This handout follows one binder against a bacterial NUDIX hydrolase, an enzyme family that typically cleaves nucleoside diphosphates linked to other groups. Structures and effects on binding alike are computed, by scoring modelled interfaces, and none has been measured.

Target sequence: MNFCSHCAAPVVSLIPQDDNRPRSICTSCGRIHYQNPKIVVGCIPIWETRILLCKRNIEPRKGFWTLPAGYLECNETTEAGARRETAEETGASVVALQPYRLFDIVHIGQVYLMFLARLQAPRFHATRESMEVRLFEEKEIPWSTIAFPVIEKTLRHYWHDRPENNFSFRLEQETGTMQKDD

Starting design: RRRRRTFAAYFAGNPEGVKRQSARLTAALEKAKAKHGDNLAGFVAAAYKIKDKFKKYMDEDELLEYLQVYL

In silico complex, binder last:
């Protein structure tokens, strides 16, 4: 953040009195702008033995496969957000959303919340953001072209858990950033 | 859906411009990742400095999407 959202004056980074973190402070009005993590919500849409993936039509990783996901908006629940993003990116409707994995990606200030979900019907289509939308069996998963590590981890957990139908909700930390605090 | 500042939005109607800037950003990020290795805090700090070279074409959210490739 370089400019105050209230008055458009420049901001500076400093630690306010009675605080312990750098904040963006307006050089004109003195307003303190707190910056919080963003929440990404998404799901694994499931149809029988297959899952729905979407092939990215935007950079980065255009042409790579991912799960439907996007930023949670104000005035919606995390479940509603995951359903909305699925509809927007794949045209599909999902039901029975169940929280599955939460990833803390601290270095970029993001939290990923991934649900399991059932496709209401095997109806879906390409969209502006997804050049192809397709159901995959486990053996068909294009591991070398999964767009993001967080998506690959979600998928690997799913296929690991599926044989025993043991879909416990778990918190995950980002790879290569193992923290001292467990 | 809210429209974001992205390479795609800035270069609407010019897909070669999108490809060129995306490739430039990716190459710079690859170099920074190689330099910093598992020092993700250092890599992310370098990535924000790299973003300054692209600030008229993209917002922070697009940068974060590129960084997801490495995290």
């Amino acid at each position: 953040m370089n400019f105050c959202s209230h008055c458009a004056a420049p901001v500076v980074s400093l630690i306010p009195q009675d605080d312990n973190r750098p904040r963006s402070i307006c050089t004109s009005c003195g307003r303190i702008h707190y910056q919080n993590p963003k929440i990404v919500v998404g799901c694994i849409p499931i149809w029988e033995t297959r899952i729905l993936l979407c092939k990215r039509n935007i950079e980065p990783r255009k042409g790579f496969w991912t799960l439907p996901a996007g930023y949670l908006e104000c005035n919606e629940t995390t479940e509603a957000g995951a359903r909305r993003e699925t509809a927007e990116e794949t045209g599909a409707s999902v039901v029975a959303l169940q929280p599955y994995r939460l990833f803390d990606i601290v270095h970029i200030g993001q939290v990923y919340l991934m649900f399991l979900a059932r496709l209401q019907a095997p109806r879906f289509h390409a969209t502006r953001e997804s050049m192809e939308v397709r159901l995959f069996e486990e053996k068909e998963i294009p591991w070398s072209t999964i767009a993001f590590p967080v998506i690959e981890k979600t998928l690997r957990h799913y296929w690991h858990d599926r044989p025993e139908n043991n879909f416990s909700f778990r918190l995950e930390q980002e790879t290569g950033t193992m923290q001292k605090d467990d | 859906r809210r429209r974001r500042r992205t390479f795609a939005a800035y270069f609407a109607g010019n897909p070669e411009g999108v490809k060129r800037q995306s490739a430039r950003l990716t190459a710079a990020l690859e170099k920074a990742k190689a330099k910093h290795g598992d020092n993700l805090a250092g890599f992310v700090a370098a990535a924000y400095k790299i973003k300054d070279k692209f600030k008229k074409y993209m917002d922070e959210d697009e940068l974060l999407e590129y960084l997801q490739v490495y995290l």

The starting design is a 71-residue helical minibinder. Most of its contacts come from helix 4. There the binder's D61 pairs with the target's K38 and hydrogen-bonds to Y71, E65 forms a salt bridge with R56, and Y66 rests on E59 and P60. Further along, Q68 hydrogen-bonds to the target's Q110, V69 lies by R61 and F148, and L64, L67 and L71 cover I108. From helix 3, L40 and V44 reach the target's H107. At the front end, R1 forms salt bridges with the target's E88 and E129. Each replacement below is made on the best design so far, which at first is this one.

What does one extra methyl group do in helix 2? The replacement is S22->T, where the binder's S22 lies against the target's E59. Predicted binding is reduced, so serine stays. T22 still touches E59, and although D61 loses its hydrogen bond to the target's Y71, the contacts do not clearly explain the drop.

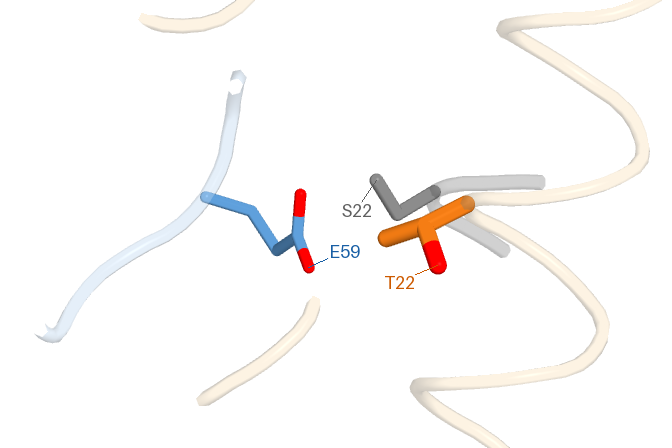
S22->T beside the target's E59, with the old side chain in gray, the new one in orange and the target residue in blue. Here and below, any dashes link polar atoms that lie close in one sampled model; the text goes by what most predictions agree on, which may be fewer bonds.

Does a charged residue at the edge of helix 4 matter? The replacement is E62->I, and the binder's E62 only grazes the target's E59. Predicted binding is unchanged, and E62 is kept. I62 makes no lasting contact of its own. The binder's D61 lets go of Y71 and E65 loses its salt bridge with R56, while V69 gains P60 and R3 pairs with E85. Perhaps these gains and losses offset each other.

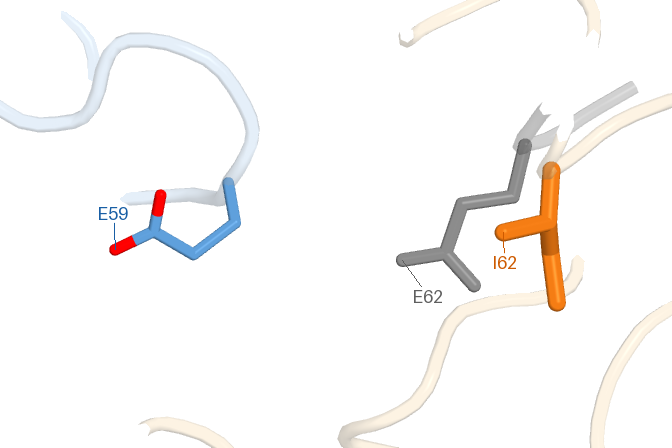
E62->I near the target's E59.

Can a small nonpolar residue in helix 2 give way to a ring that can hydrogen-bond? The replacement is V18->H, at a position that comes only marginally close to the target's E59. The new design is less likely to bind, by the model, and V18 remains. H18 finds no stable partner on the target. With so little contact before or after, the interface offers no clear reason.

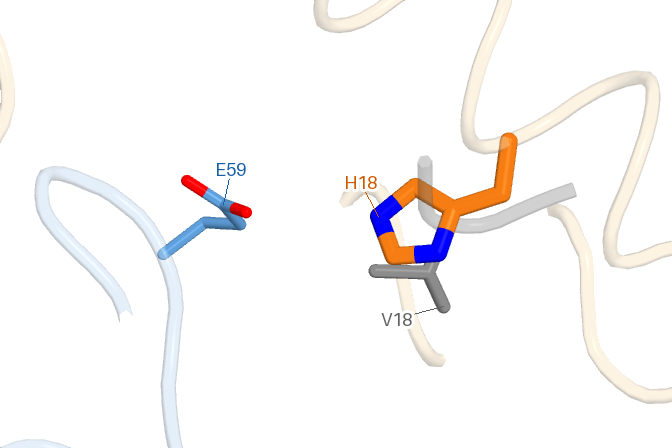
V18->H near the target's E59.

How does a flat aromatic ring compare with a branched chain in the middle of helix 4? The replacement is L64->F, and the binder's L64 sits on the target's I108. It is predicted to be tolerated, with no real change, so L64 stays. F64 also covers I108, while V44 in helix 3 lets go of that residue. Both side chains are nonpolar, which probably explains why either will do.

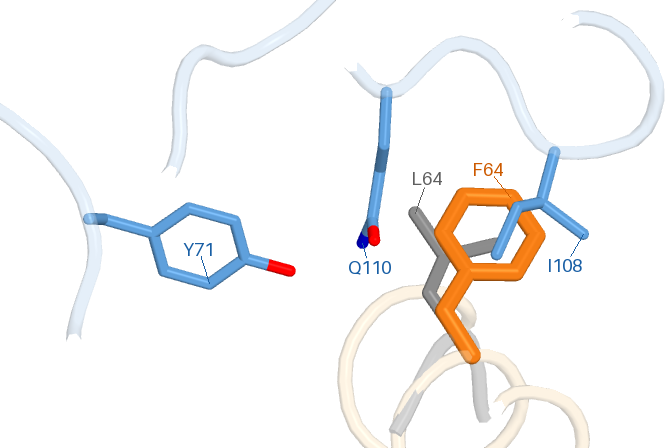
L64->F with the target's Y71, I108 and Q110.

What if two positions change together, one in helix 3 and one in helix 4? The replacements are A41->T and E62->V; the binder's A41 is just within reach of the target's H107, and E62 of E59. Predicted binding is unchanged, and neither is carried forward. T41 now hydrogen-bonds to H107, while V62 holds nothing steadily. D61 loses Y71 and V44 loses I108, so the new bond may only make up for contacts given away.

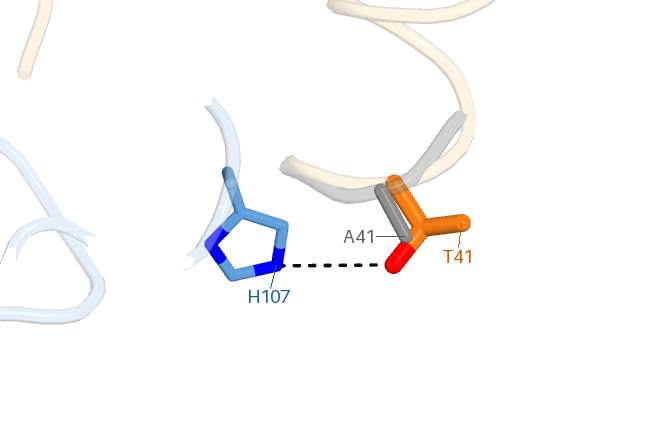
A41->T beside the target's H107.

Does it matter which positive charge sits at the front end? The replacement is R1->K, where the binder's R1 forms salt bridges with the target's E88 and E129. By the model, the new design is neither more nor less likely to bind, and R1 is kept. K1 shifts to the target's E73 and comes near R84, a like charge. The exact pairing at this loose end seems to count for little.

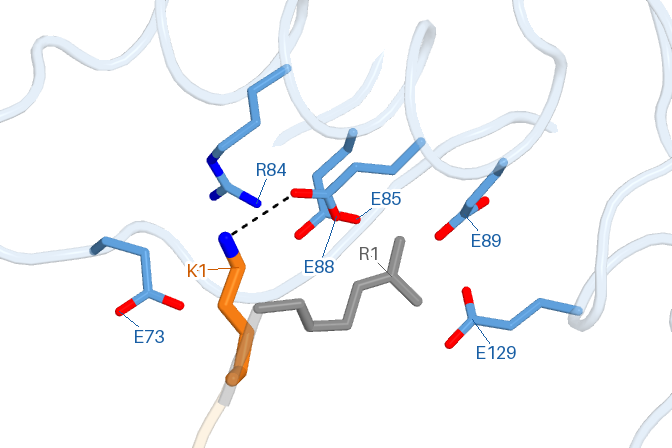
R1->K among the target's E73, R84, E85, E88, E89 and E129.

Can larger aromatic side chains cover more of the target at the far end of the binder? The replacements are L64->F and L71->W; L64 lies on the target's I108, and L71, in the closing loop, on I105 and I108. Predicted binding is reduced, and both leucines stay. W71 touches more of the target, adding H107 and E174. Since L64->F alone made no difference, suspicion falls on W71, at least alongside F64, and its bulk may fit poorly.

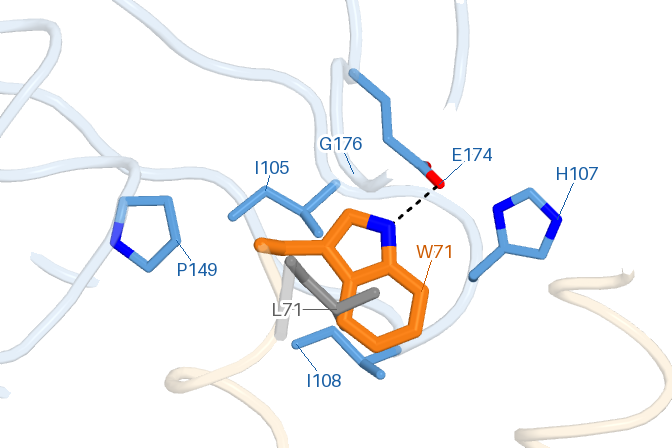
L71->W with the target's I105, H107, I108, P149, E174 and G176.

And if the charge at the front end goes altogether? The replacement is R1->Q, which removes the side chain that pairs with the target's E88 and E129. This too is predicted to be tolerated, with binding unchanged, and R1 remains. Q1 comes only fleetingly near E129. The salt bridges, then, appear to add little to the prediction, perhaps because they sit at a chain end.

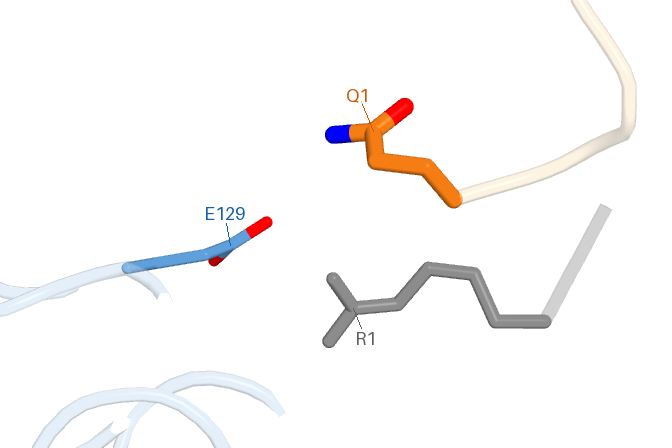
R1->Q near the target's E129, with the earlier binder laid onto the new pose.

What does a branched nonpolar chain do where helix 3 passes the target's H107? The replacements are A41->I and E60->G; A41 is only marginally in contact with H107, and E60, in helix 4, has no lasting contact. The pair is predicted to be damaging, and neither is kept. I41 rests on H107, and G60 still touches nothing. The two changes cannot be separated here, though glycine does tend to loosen helices.

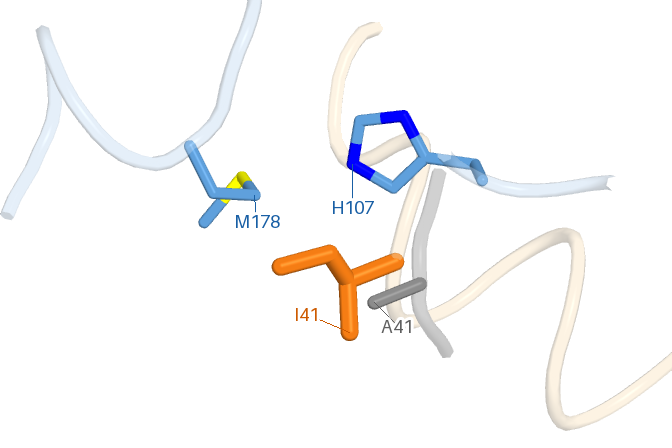
A41->I with the target's H107 and M178.

What about leucine at that helix 3 position, with nothing else altered? The replacement is A41->L, again starting from an alanine at the margin of H107. The design is less likely to bind, by the model, so A41 stays. L41 gains H107, but the neighboring V44 loses both H107 and I108. The larger side chain may be crowding out a contact that was already there.

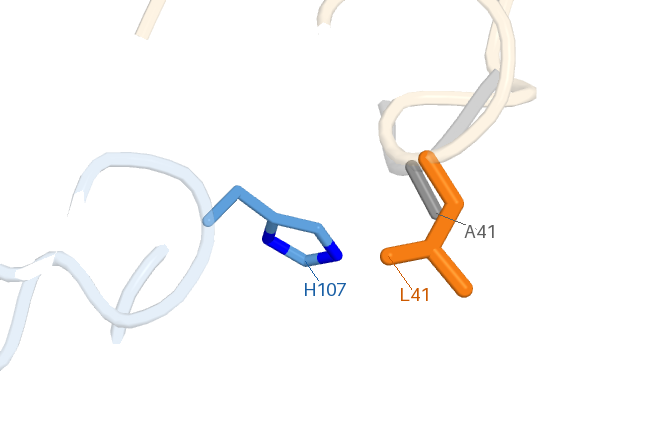
A41->L beside the target's H107.

Would a polar ring serve at the center of the helix 3 contact? The replacement is V44->H, where the binder's V44 touches the target's H107 and I108. Predicted binding is reduced, and V44 is kept. H44 stays on H107 and hydrogen-bonds to its backbone, but no longer reaches I108. A polar side chain is probably a poorer match for this partly greasy spot.

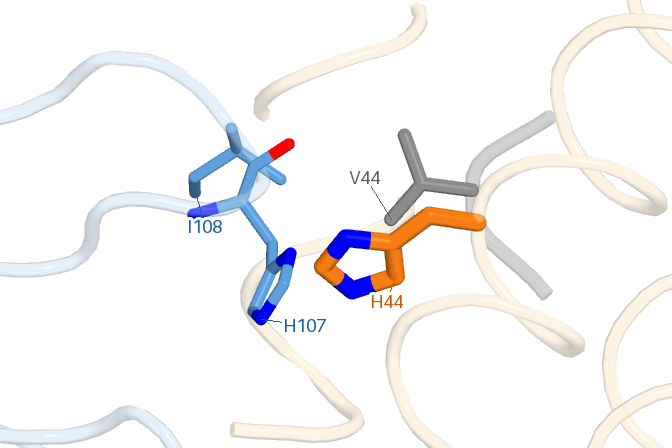
V44->H with the target's H107 and I108.

How much does the shape of the backbone matter near the binder's tail? The replacements are L64->P and L71->P, at two leucines that both lie on the target's I108, with L71 also on I105. Together they are predicted to be severely damaging, and both leucines stay. The model no longer places the binder reliably, so contacts cannot be read. Proline disrupts helices, and position 64 is inside one, but the two changes were not tested apart.

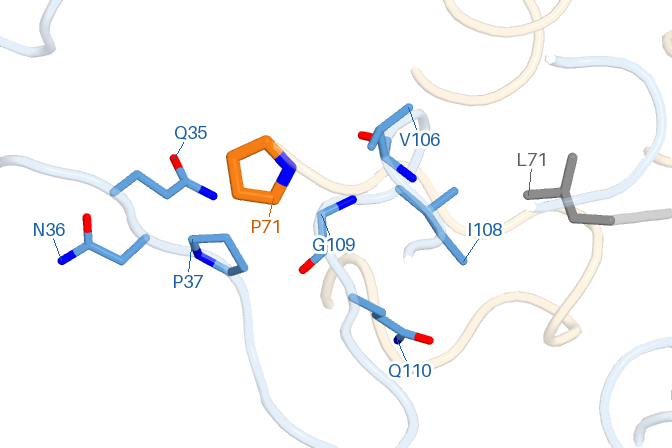
L71->P laid onto the earlier design's pose, with the target's Q35, N36, P37, V106, I108, G109 and Q110.

Can helix 3 offer the target's H107 another histidine? The replacement is L40->H, and the binder's L40 lies against H107. Predicted binding is unchanged, and L40 is retained. H40 keeps the H107 contact, which may be why the swap costs nothing, even though E65 loses its salt bridge with the target's R56 and D61 its hydrogen bond to Y71.

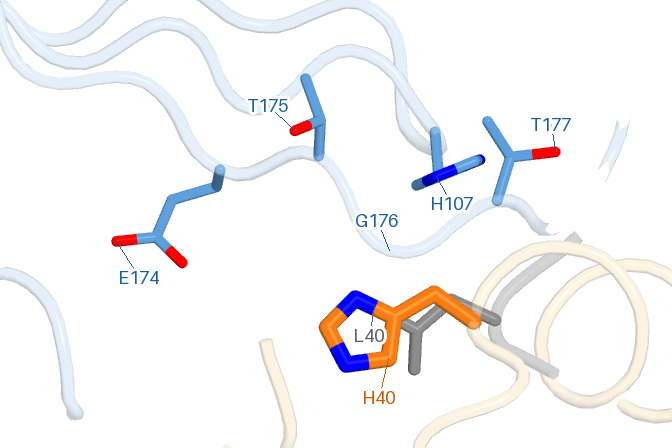
L40->H with the target's H107, E174, T175, G176 and T177.

What if helix 1 and helix 4 both change near the target's E59? The replacements are A8->E and E62->Y; A8 has no lasting contact with the target, and E62 only grazes E59. The pair is predicted to be advantageous, and both are carried forward. The side chains of E8 and Y62 each hydrogen-bond to the backbone of E59; E8 also touches I58, and Y62 lies against E59. These new polar contacts likely help, but the share owed to each is unknown.

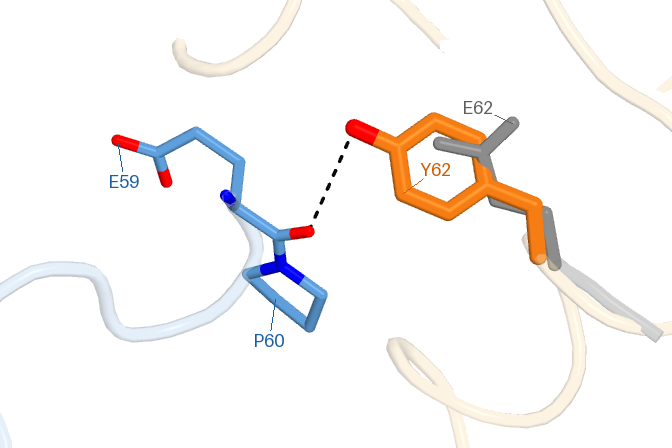
E62->Y with the target's E59 and P60.

Should a residue facing the target's strands be polar or greasy? The replacement is Q68->L in helix 4, where Q68 now hydrogen-bonds to the target's Q110 and Y112 and touches F148. The new design is more likely to bind, by the model, and L68 joins the best design so far. L68 gives up the hydrogen bonds, keeps Y112 and F148, and adds V150. A nonpolar side chain probably suits these largely nonpolar neighbors better.

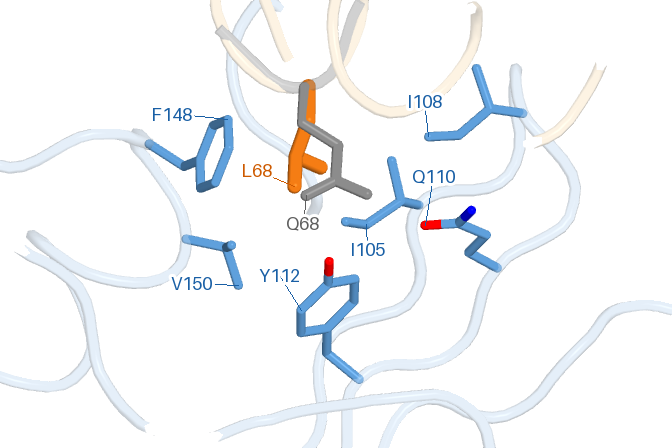
Q68->L with the target's I105, I108, Q110, Y112, F148 and V150.

Can a large aromatic stand in for a charge in helix 4? The replacement is E65->W, where E65 has a salt bridge with the target's R56 and touches P60. Predicted binding is reduced, and E65 stays. W65 spreads over P60, G70, Y71 and F148, yet these extra contacts bring no gain. Losing the salt bridge cannot be the whole story, since I62 and H40 also lost it at no cost; the bulk of tryptophan may be the problem.

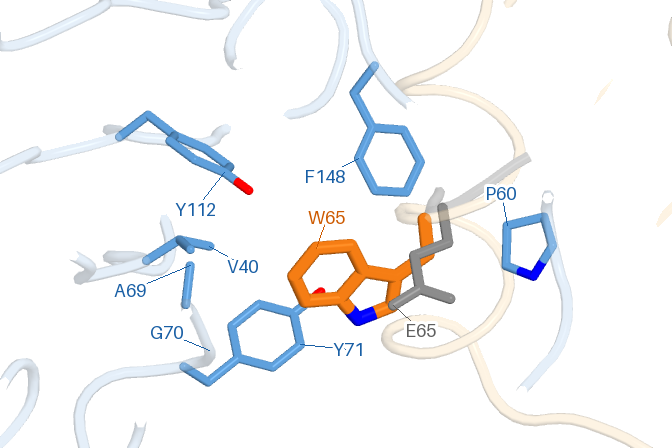
E65->W with the target's V40, P60, A69, G70, Y71, Y112 and F148.

Is there room for a larger ring one position along? The replacement is Y66->W, and the binder's Y66 rests on the target's E59 and P60. Predicted binding is improved, and W66 is carried forward. It touches the same two residues, while V69 gains P60 and V44 gains I108. Tryptophan's broader aromatic face probably covers the proline better.

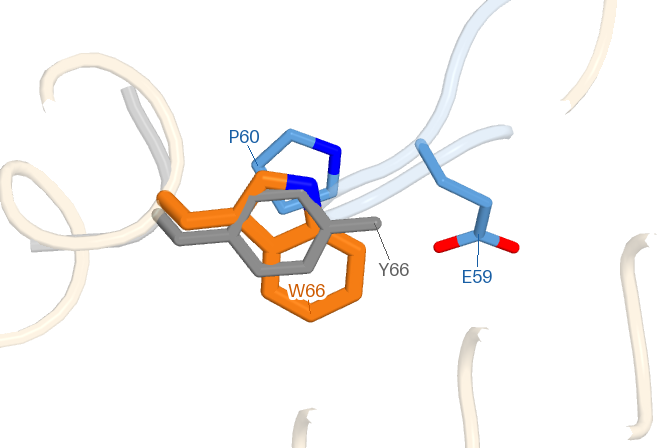
Y66->W with the target's E59 and P60.

Does the same swap work at the other tyrosine in helix 4? The replacement is Y62->W, where Y62 lies against the target's E59 and hydrogen-bonds to its backbone. It is predicted to be badly damaging, so Y62 stays. W62 touches I58, E59 and P60, but its hydrogen bond to E59 is gone, as is D61's to Y71. The lost polar contact is a likely part of the cost, and the larger ring may be another.

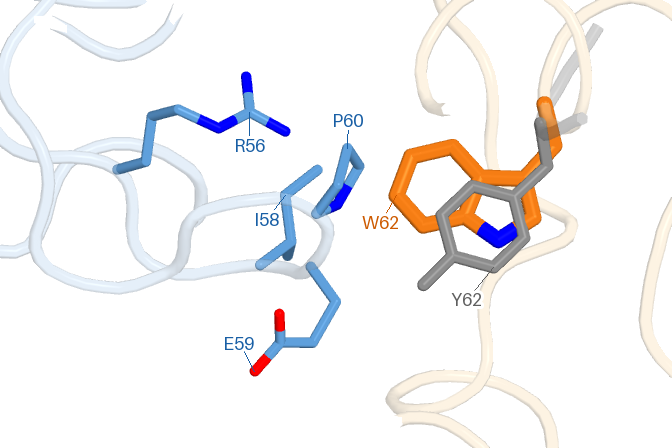
Y62->W with the target's R56, I58, E59 and P60.

The overall best design therefore carries four replacements: A8->E, E62->Y, Q68->L and Y66->W. By the model, it is far more likely to bind than the starting design, and its interface is predicted with confidence.

Final design: RRRRRTFEAYFAGNPEGVKRQSARLTAALEKAKAKHGDNLAGFVAAAYKIKDKFKKYMDEDYLLEWLLVYL

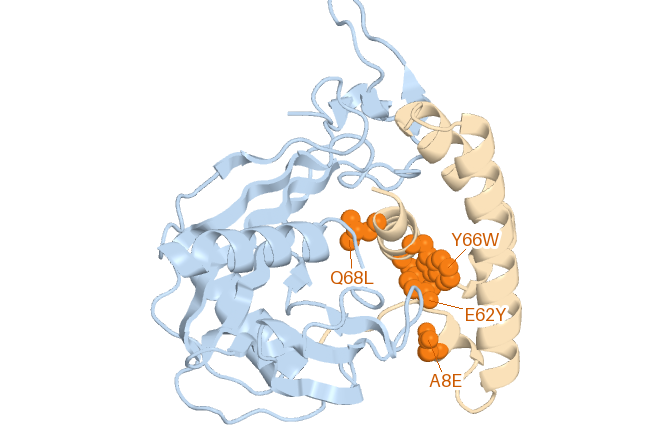
The whole final complex, with the target in pale blue, the binder in pale orange and the side chains that differ from the start as orange spheres.

What does this target want from a binder, as far as the predictions go? They favor a helix 4 that does most of the work. At position 66, a broad aromatic suits the target's E59 and P60, and tryptophan is preferred to tyrosine. At position 68, a nonpolar chain suits Y112, F148 and V150 better than one that hydrogen-bonds. Position 62 accepts several side chains, but tyrosine, introduced together with glutamate at position 8, goes with a gain, while tryptophan there is costly. Position 65 is better left as glutamate than filled with tryptophan.

Around the target's H107 and I108, the predictions favor valine at 44 and a small residue at 41, where leucine alone does harm. Position 40 takes leucine or histidine, and 64 takes leucine or phenylalanine. At 71, leucine looks safer than tryptophan, though that was tried only beside phenylalanine at 64. Prolines at 64 and 71 together are best avoided. In helix 2, V18 and S22 are better left alone, for reasons the contacts do not show. The charge at position 1 appears optional.

Two habits follow. More contact is not always better: tryptophan at 62, 65 or 71 touches more of the target and still comes with a loss. Nor does one hydrogen bond settle the matter, since the bond from D61 to Y71 disappears in designs that hold level as well as in designs that fall.